A binder for this site on the Prevotellaceae virion morphogenesis protein had to cover hydrophobic helix surfaces, satisfy the backbone of an exposed strand and accommodate a largely acidic rim. All structures and binding outcomes described here were computed, not measured.

Target sequence: MTPQQFLQFLQQYGREIEQARQRTLPIKVGRIAKDHFQDNFRRGGFVDGGLHPWLRTHRQKYAHGAGKQYKPLMSSRQNLYGSIAYAPTDAAVTIGTSVPYANIHNSGGDIVVTKRMKRFFWAKFREENGDSWARKHKNSEADFWYRMAQKPVGSTIHIPQRKFIGESRELDEIIEQAIDKEIEDIISK

Starting minibinder, 67 residues: QPPRRIKKPKKPLSEDDILEILGASFTTDDPEEKKRLKPLLFSDGIGYEISPSPEPPDSGIEIRFLF

Structure prediction before any mutation:
Amino acid sequence: MTPQQFLQFLQQYGREIEQARQRTLPIKVGRIAKDHFQDNFRRGGFVDGGLHPWLRTHRQKYAHGAGKQYKPLMSSRQNLYGSIAYAPTDAAVTIGTSVPYANIHNSGGDIVVTKRMKRFFWAKFREENGDSWARKHKNSEADFWYRMAQKPVGSTIHIPQRKFIGESRELDEIIEQAIDKEIEDIISK
Amino acid sequence: QPPRRIKKPKKPLSEDDILEILGASFTTDDPEEKKRLKPLLFSDGIGYEISPSPEPPDSGIEIRFLF
């Protein structure tokens, strides 16, 4: 093999590594991360240096309003679970959900009721009440959204933290293993 | 609402850096040296950032990995 042939050989591997960085790894890591974050819902907690279980009951700040701490601003865990998706772009991948209020549930905290929030609460009430404004409510979910929608603008809602997306040591290890395997597969051709 | 958390990746390797690492990896007979060189191709792996959508508290949530 001549020096010029060896350089061309290295340049081919260099292009394959760049392709992995730009496209292959974003796709593979996106799927890995999506599966990891979805698995948090099956485990009922957040996996980071072991499982951190979600609190089952948290009645602070909600004693007057919500009554149901674990899903005060979301329709169901299955809706949020199924909404987690990944979107690869060049040298990057985004994993997440656009479900309204997913962020405040992930971080926890207090929120102040706005007109925009009340419009969302009324829309959820109508959805859960069979696409109806009827005052005889279809089920307990409709009752919940009705009570949320009745809250005055400027009132406070406490949201307990239920982290499902974030930094995870276990995820970092799986991602590093996937990167190492991709490089090994390229180099050992 | 806390600000975005970001961890920026290190500067990507130049083509010349990649070729130097690959060249050393293919020409050495020392298995320890091959094992040392291979991880350098993706120095320090990935960065990330976590961001809400534009209007908390009704925002979604995303994490982005950077390669």
């Amino acid at each position: 093999m001549t020096p010029q042939q060896f350089l061309q050989f290295l340049q081919q591997y260099g292009r394959e590594i760049e392709q992995a960085r730009q496209r292959t790894l974003p796709i593979k890591v996106g799927r890995i991360a999506k599966d990891h974050f979805q698995d948090n819902f099956r485990r009922g907690g957040f996996v980071d240096g072991g499982l951190h279980p979600w609190l089952r009951t948290h009645r602070q700040k909600y004693a007057h309003g919500a009554g149901k701490q674990y899903k005060p601003l979301m329709s169901s865990r299955q809706n949020l679970y199924g909404s987690i998706a990944y979107a690869p772009t060049d040298a990057a991948v985004t994993i997440g959900t656009s479900v309204p209020y997913a962020n405040i549930h992930n971080s926890g905290g207090d929120i102040v009721v706005t007109k925009r929030m009340k419009r969302f609460f009324w829309a959820k009430f109508r959805e859960e009440n069979g696409d109806s404004w009827a005052r005889k409510h279809k089920n307990s979910e409709a009752d919940f959204w009705y009570r949320m929608a009745q809250k005055p603008v400027g009132s406070t809602i406490h949201i307990p933290q239920r982290k499902f997306i974030g930094e995870s040591r276990e995820l970092d290890e799986i991602i590093e293993q996937a990167i190492d395997k991709e490089i090994e597969d390229i180099i050992s051709k | 609402q806390p600000p975005r958390r970001i961890k920026k990746p290190k500067k990507p390797l130049s083509e010349d850096d990649i070729l130097e690492i690959l060249g050393a990896s293919f020409t050495t007979d020392d298995p320890e040296e091959k094992k040392r060189l291979k991880p350098l191709l993706f120095s320090d792996g990935i960065g990330y950032e976590i961001s809400p959508s534009p209007e908390p508290p009704d925002s979604g949530i995303e994490i982005r990995f950077l390669f």

The binder initially laid two helices against the target's helices and paired its second strand with a target strand. Each variant was made from, and compared with, the best design so far, called the baseline.

L19I brought no real departure from the baseline in predicted affinity. In the binder's first helix, either isomer rested against target Leu10 and Gln11, suggesting that this patch tolerated a change in branching. Leucine stayed.

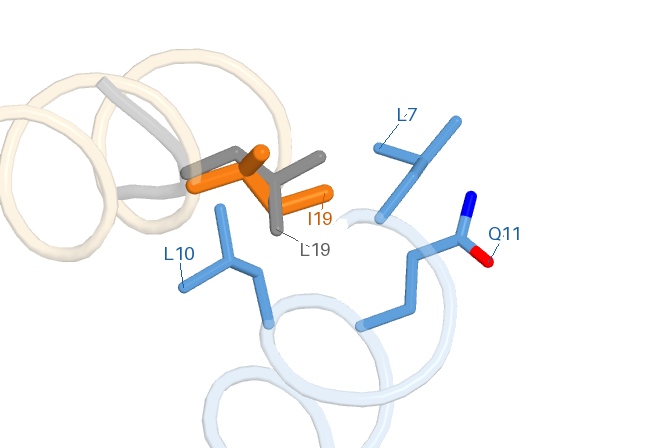
L19I beside target Leu7, Leu10 and Gln11, with the old side chain gray, the new one orange and target residues blue. Each close-up shows one of several predicted models, with close polar atoms joined by dashes; some don't hold up in repeat predictions, and the text doesn't count them.

According to the prediction, S25L/I46M made the binder better at holding the target, and both swaps were kept. In the first helix, Ser25 had lacked a steady partner, whereas leucine grazed target Ile187. Loop residue 46 lay against target Ile175 before and after. Added hydrophobic coverage may have helped, but neither swap was tested alone.

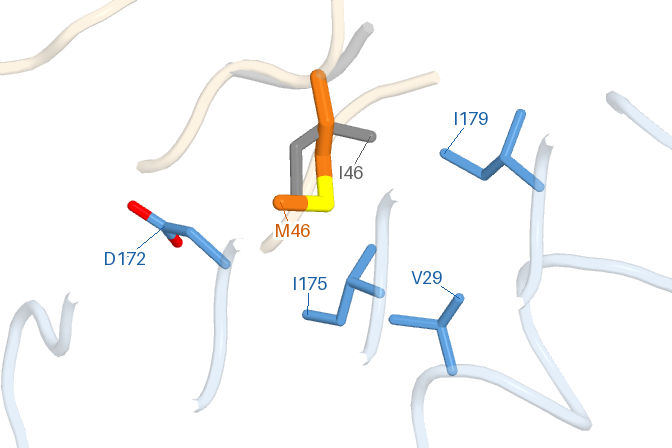
I46M with target Val29, Asp172, Ile175 and Ile179.

F42G improved modelled binding and entered the baseline. The loop phenylalanine had covered target Arg21, Leu25, Ile179 and Ile183; glycine only brushed Ile179, Asp180 and Ile183. Those contacts alone did not explain the gain. A smaller, more flexible residue perhaps let its surroundings settle, since binder Leu22 now met target Ile17 and binder Ser43 met target Glu176, although other contacts disappeared.

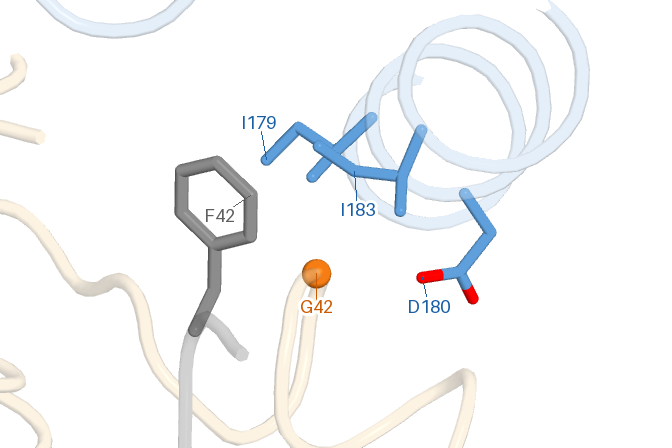
F42G with target Ile179, Asp180 and Ile183, the old binder overlaid on the new pose.

The R5H variant was expected to bind about as well as the baseline and was set aside. The loop arginine had only skimmed target Glu167, and histidine was similarly marginal against Glu167 and Asp172, so little seemed to be at stake.

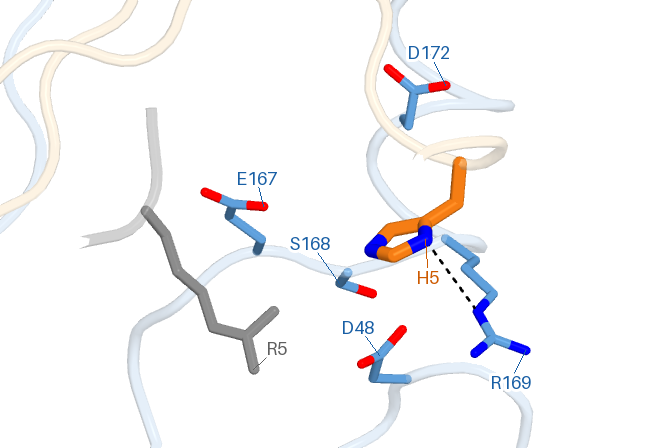
R5H with target Asp48, Glu167, Ser168, Arg169 and Asp172, the old binder overlaid on the new pose.

Swapping in F67R gave a stronger predicted binder and a new baseline. The terminal phenylalanine had nestled among target residues including Leu25, Pro26, Val29 and Val93, its backbone hydrogen-bonded to target Ala91. Arginine left this hydrophobic pocket and formed a salt bridge with target Glu18, despite the nearby positive charge of target Arg21. The pose shifted as well: binder Arg5 paired with target Asp172, while binder Asp58 lost its bridge to target Arg116. The benefit may therefore have come from the rearrangement as a whole.

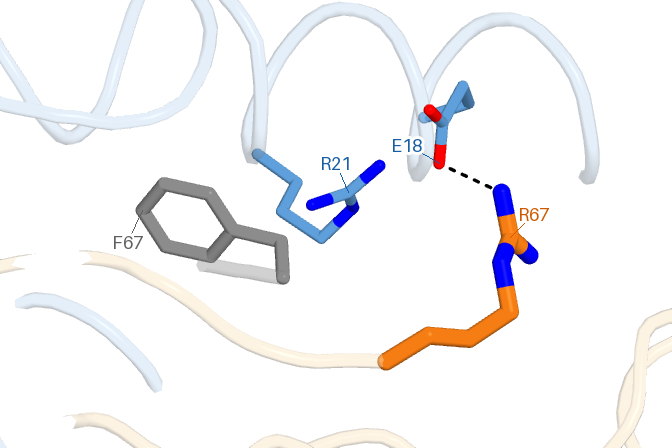
F67R with target Glu18 and Arg21, the old binder overlaid on the new pose.

With P39K/P56F, the binder gripped the target better in the model, and both swaps were carried forward. Neither proline had made steady contact. Lys39, in the second helix, formed a salt bridge with target Asp180, and loop residue Phe56 lay against target Thr97 and Ser98. Charge pairing, added packing and release from proline's backbone constraint were all plausible contributors.

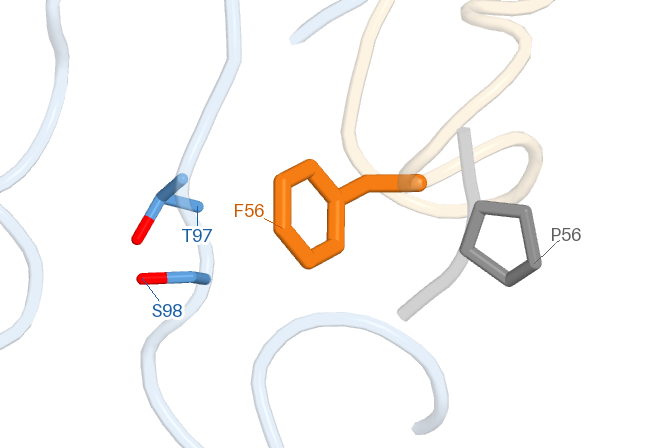
P56F with target Thr97 and Ser98.

For E62P/R67K, predicted affinity declined from the baseline, and the pair was dropped. Glu62, in the second strand, had leaned on target Thr94, whereas proline scarcely reached Val93 and Thr94. Lys67 kept a positive charge but lost the bridge to target Glu18, and binder Ser59 lost its backbone pairing with target Thr97. Proline lacks an amide hydrogen and fits strands poorly, making it a likely, though unproven, cause.

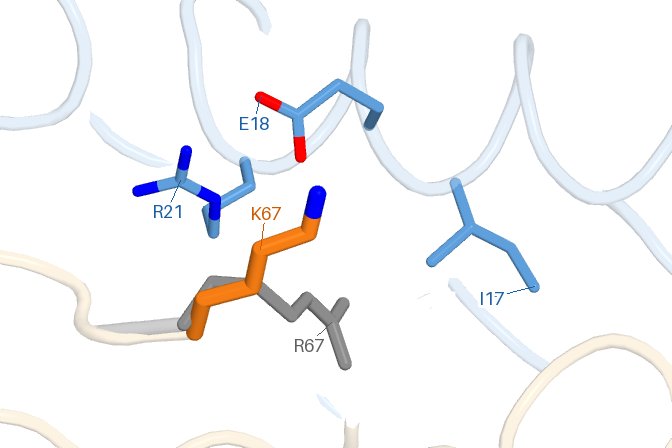
R67K with target Ile17, Glu18 and Arg21.

F56M had no appreciable effect on computed binding, so phenylalanine remained. Methionine preserved the loop's contacts with target Thr97 and Ser98 and added Gly96. An aromatic ring appeared unnecessary for covering this surface.

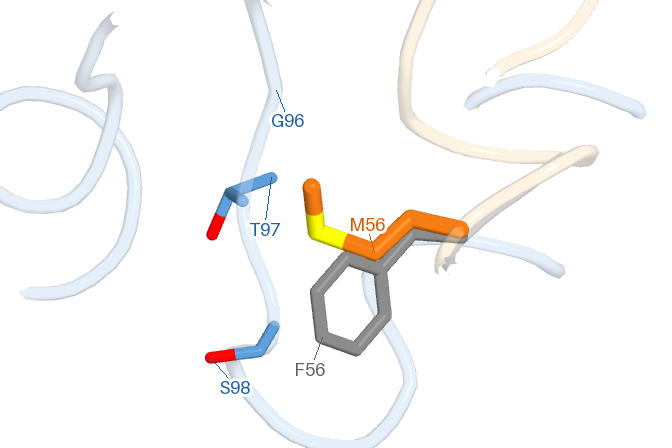
F56M with target Gly96, Thr97 and Ser98.

The T27M/R67W variant was predicted to bind about as avidly as the baseline, which was retained. Residue 27, in the first helix, touched target Phe6 either way. Tryptophan exchanged the terminal salt bridge to target Glu18 for a hydrogen bond and lay against target Ile17 and Arg21. Packing and relief of charge repulsion may have offset the lost ion pair.

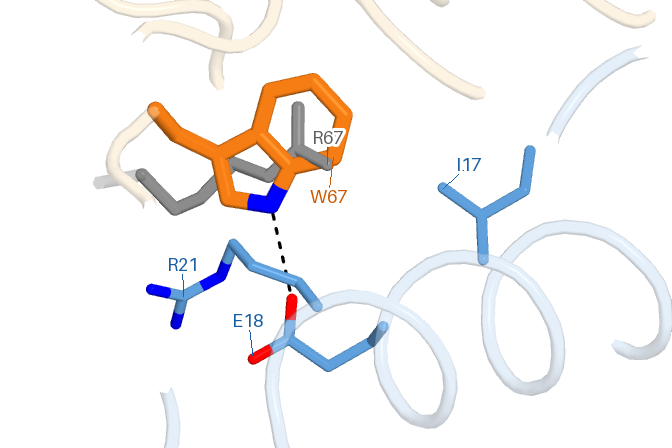
R67W with target Ile17, Glu18 and Arg21.

Swapping in E62L left modelled binding much like the baseline's, and glutamate stayed. Its contact with target Thr94 gave way to glancing contacts with Ala92, Val93 and Thr94. Tolerance of leucine, which fits a strand, suggested that the earlier E62P/R67K decline had not come simply from removing the negative charge.

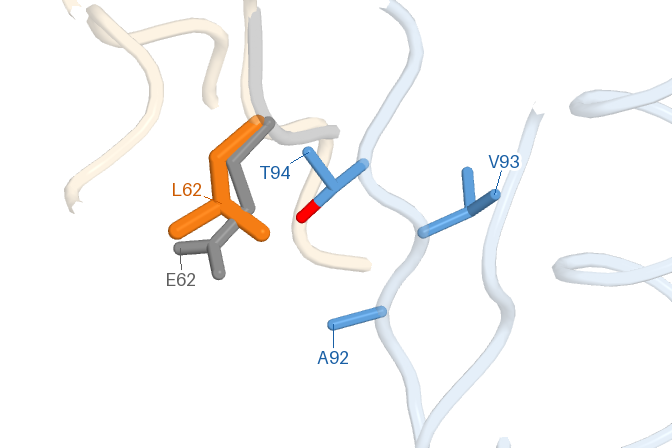
E62L with target Ala92, Val93 and Thr94.

With Y48L/F65L, the predicted grip was about the same, and neither swap was adopted. In the first strand, Leu48 kept tyrosine's contact with target Ile175 but lost Glu176 and the hydrogen bond to Asp172. Binder Phe65 by now occupied the pocket vacated by residue 67. Leucine there lost target Val29 but retained Leu25, Pro26, Ile179 and the backbone bond to Ala91. Smaller hydrophobic side chains apparently sufficed.

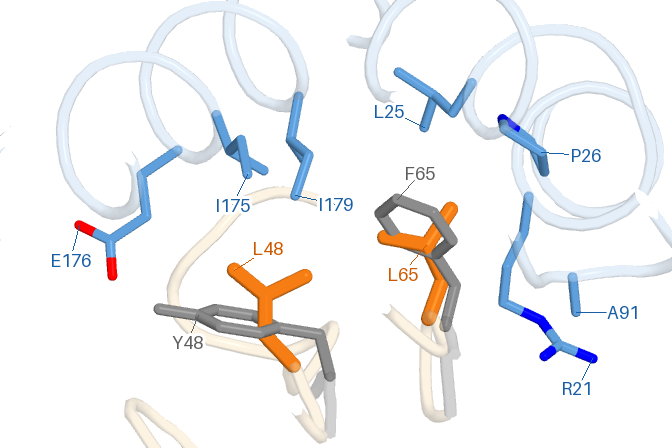
Y48L/F65L with target Arg21, Leu25, Pro26, Ala91, Ile175, Glu176 and Ile179.

For R5K/R67M, computed affinity was level with the baseline, which stood. Lys5 kept the salt bridge to target Asp172 but not the one to Glu167. Met67 traded arginine's contacts with target Glu18 and Arg21 for packing against Ile17, again suggesting that the terminal charge was dispensable.

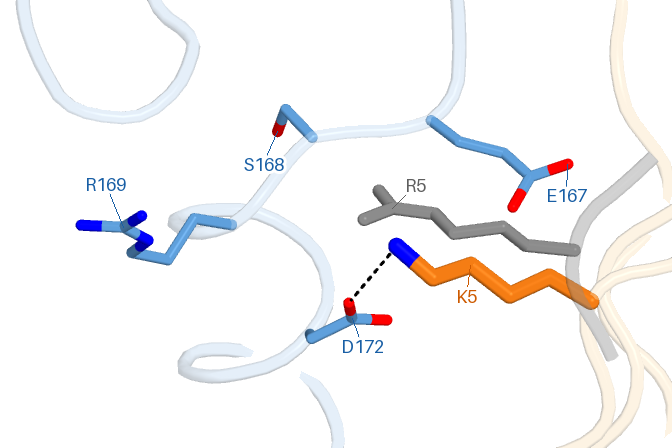
R5K with target Glu167, Ser168, Arg169 and Asp172.

According to the prediction, R5E/S59H made the binder no better or worse at holding the target, and it was not kept. Glu5 lost both bridges to target Glu167 and Asp172, consistent with its reversed charge. In the loop before the second strand, His59 lost serine's backbone pairing with target Thr97, yet hydrogen-bonded to the backbones of Thr97 and Asn103 and reached Asn106. Either the swaps compensated for each other or those bridges contributed little.

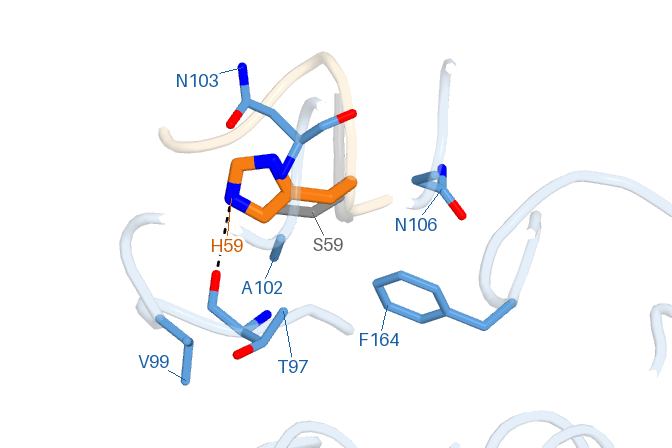
S59H with target Thr97, Val99, Ala102, Asn103, Asn106 and Phe164.

S59P/I61D greatly weakened predicted binding and was rejected. Binder Ile61 had been tucked against target Phe37, Ile95, Ile165 and Gly166, with a backbone bond to Ile95. The variant adopted a different pose, in which Asp61 paired with target Arg116 and Pro59 had no steady contact. Burying a carboxylate is costly, and proline could not reproduce serine's hydrogen bonding to target Thr97, so either swap or both could have dislodged the strand.

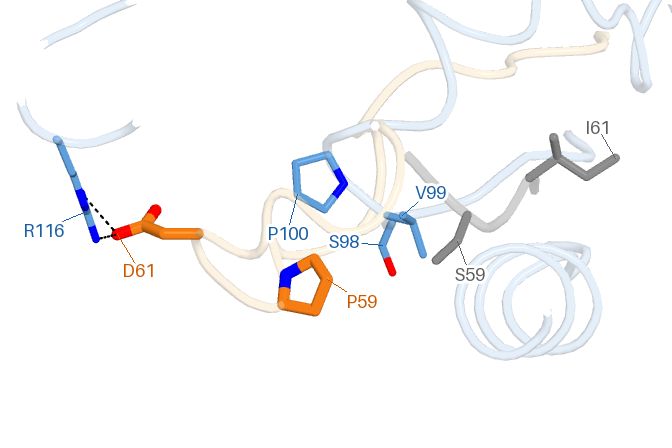
S59P/I61D with target Ser98, Val99, Pro100 and Arg116, the old binder overlaid on the new pose.

The R5N/L41V variant was expected to bind about as well as the baseline and did not replace it. Asn5 gave up arginine's salt bridges and merely grazed target Asp172. In the second helix, Leu41 had pressed against target Ile17 and Ile183, which the shorter valine reached only lightly. A new contact between binder Ser43 and target Ile179 may have compensated.

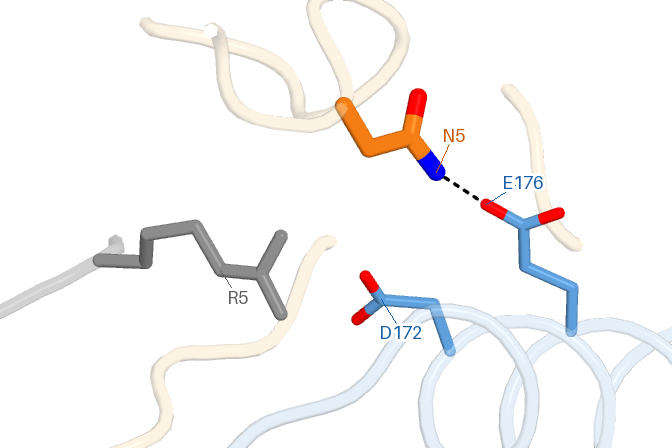
R5N with target Asp172 and Glu176, the old binder overlaid on the new pose.

Swapping in K7G/M46I left computed binding essentially unchanged, and the baseline held. Glycine removed the salt bridge from loop residue Lys7 to target Asp172. Restoring Ile46 kept target Ile179 but gave up methionine's reach to Arg21 and Leu25. Neither that bridge nor the longer side chain appeared essential in this background.

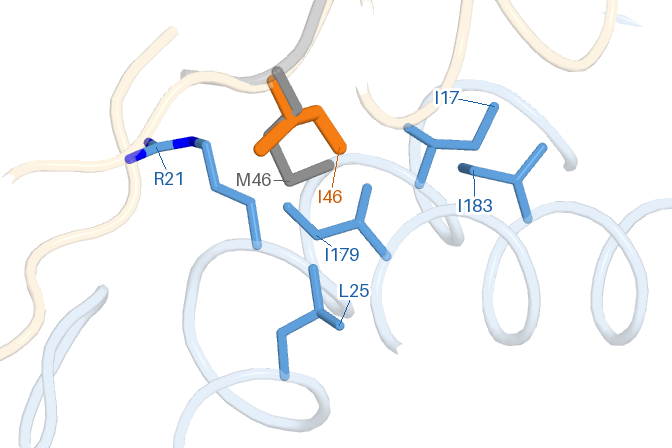
M46I with target Ile17, Arg21, Leu25, Ile179 and Ile183.

The best design overall carried S25L/P39K/F42G/I46M/P56F/F67R. It was predicted to bind far better than the start, and its interface was modelled with confidence.

Final sequence: QPPRRIKKPKKPLSEDDILEILGALFTTDDPEEKKRLKKLLGSDGMGYEISPSPEFPDSGIEIRFLR

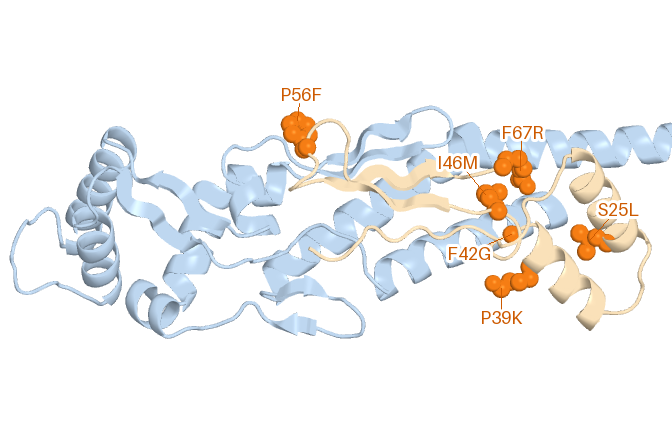
The final complex, with the target pale blue, the binder pale orange and side chains differing from the start as orange spheres.

The predictions favored a binder whose Ser59, Ile61, Ile63 and Phe65 paired through their backbones with target Thr97, Ile95, Val93 and Ala91, with hydrophobic side chains at binder positions 61, 63 and 65. Nonpolar binder residues at 19, 22, 25, 26, 41, 46 and 50 covered the target's helices, although 22, 26, 50 and 63 were never varied. Glycine was preferred to phenylalanine at binder position 42, as was arginine at 67, where tryptophan and methionine also served in double swaps. Binder Lys39 together with a large hydrophobic residue at 56 was favored over two prolines, whereas the positive charges at 5 and 7 seemed optional. The changes to avoid, judging from paired swaps, were proline in or just before the pairing strand and a negative charge at the hydrophobic position 61.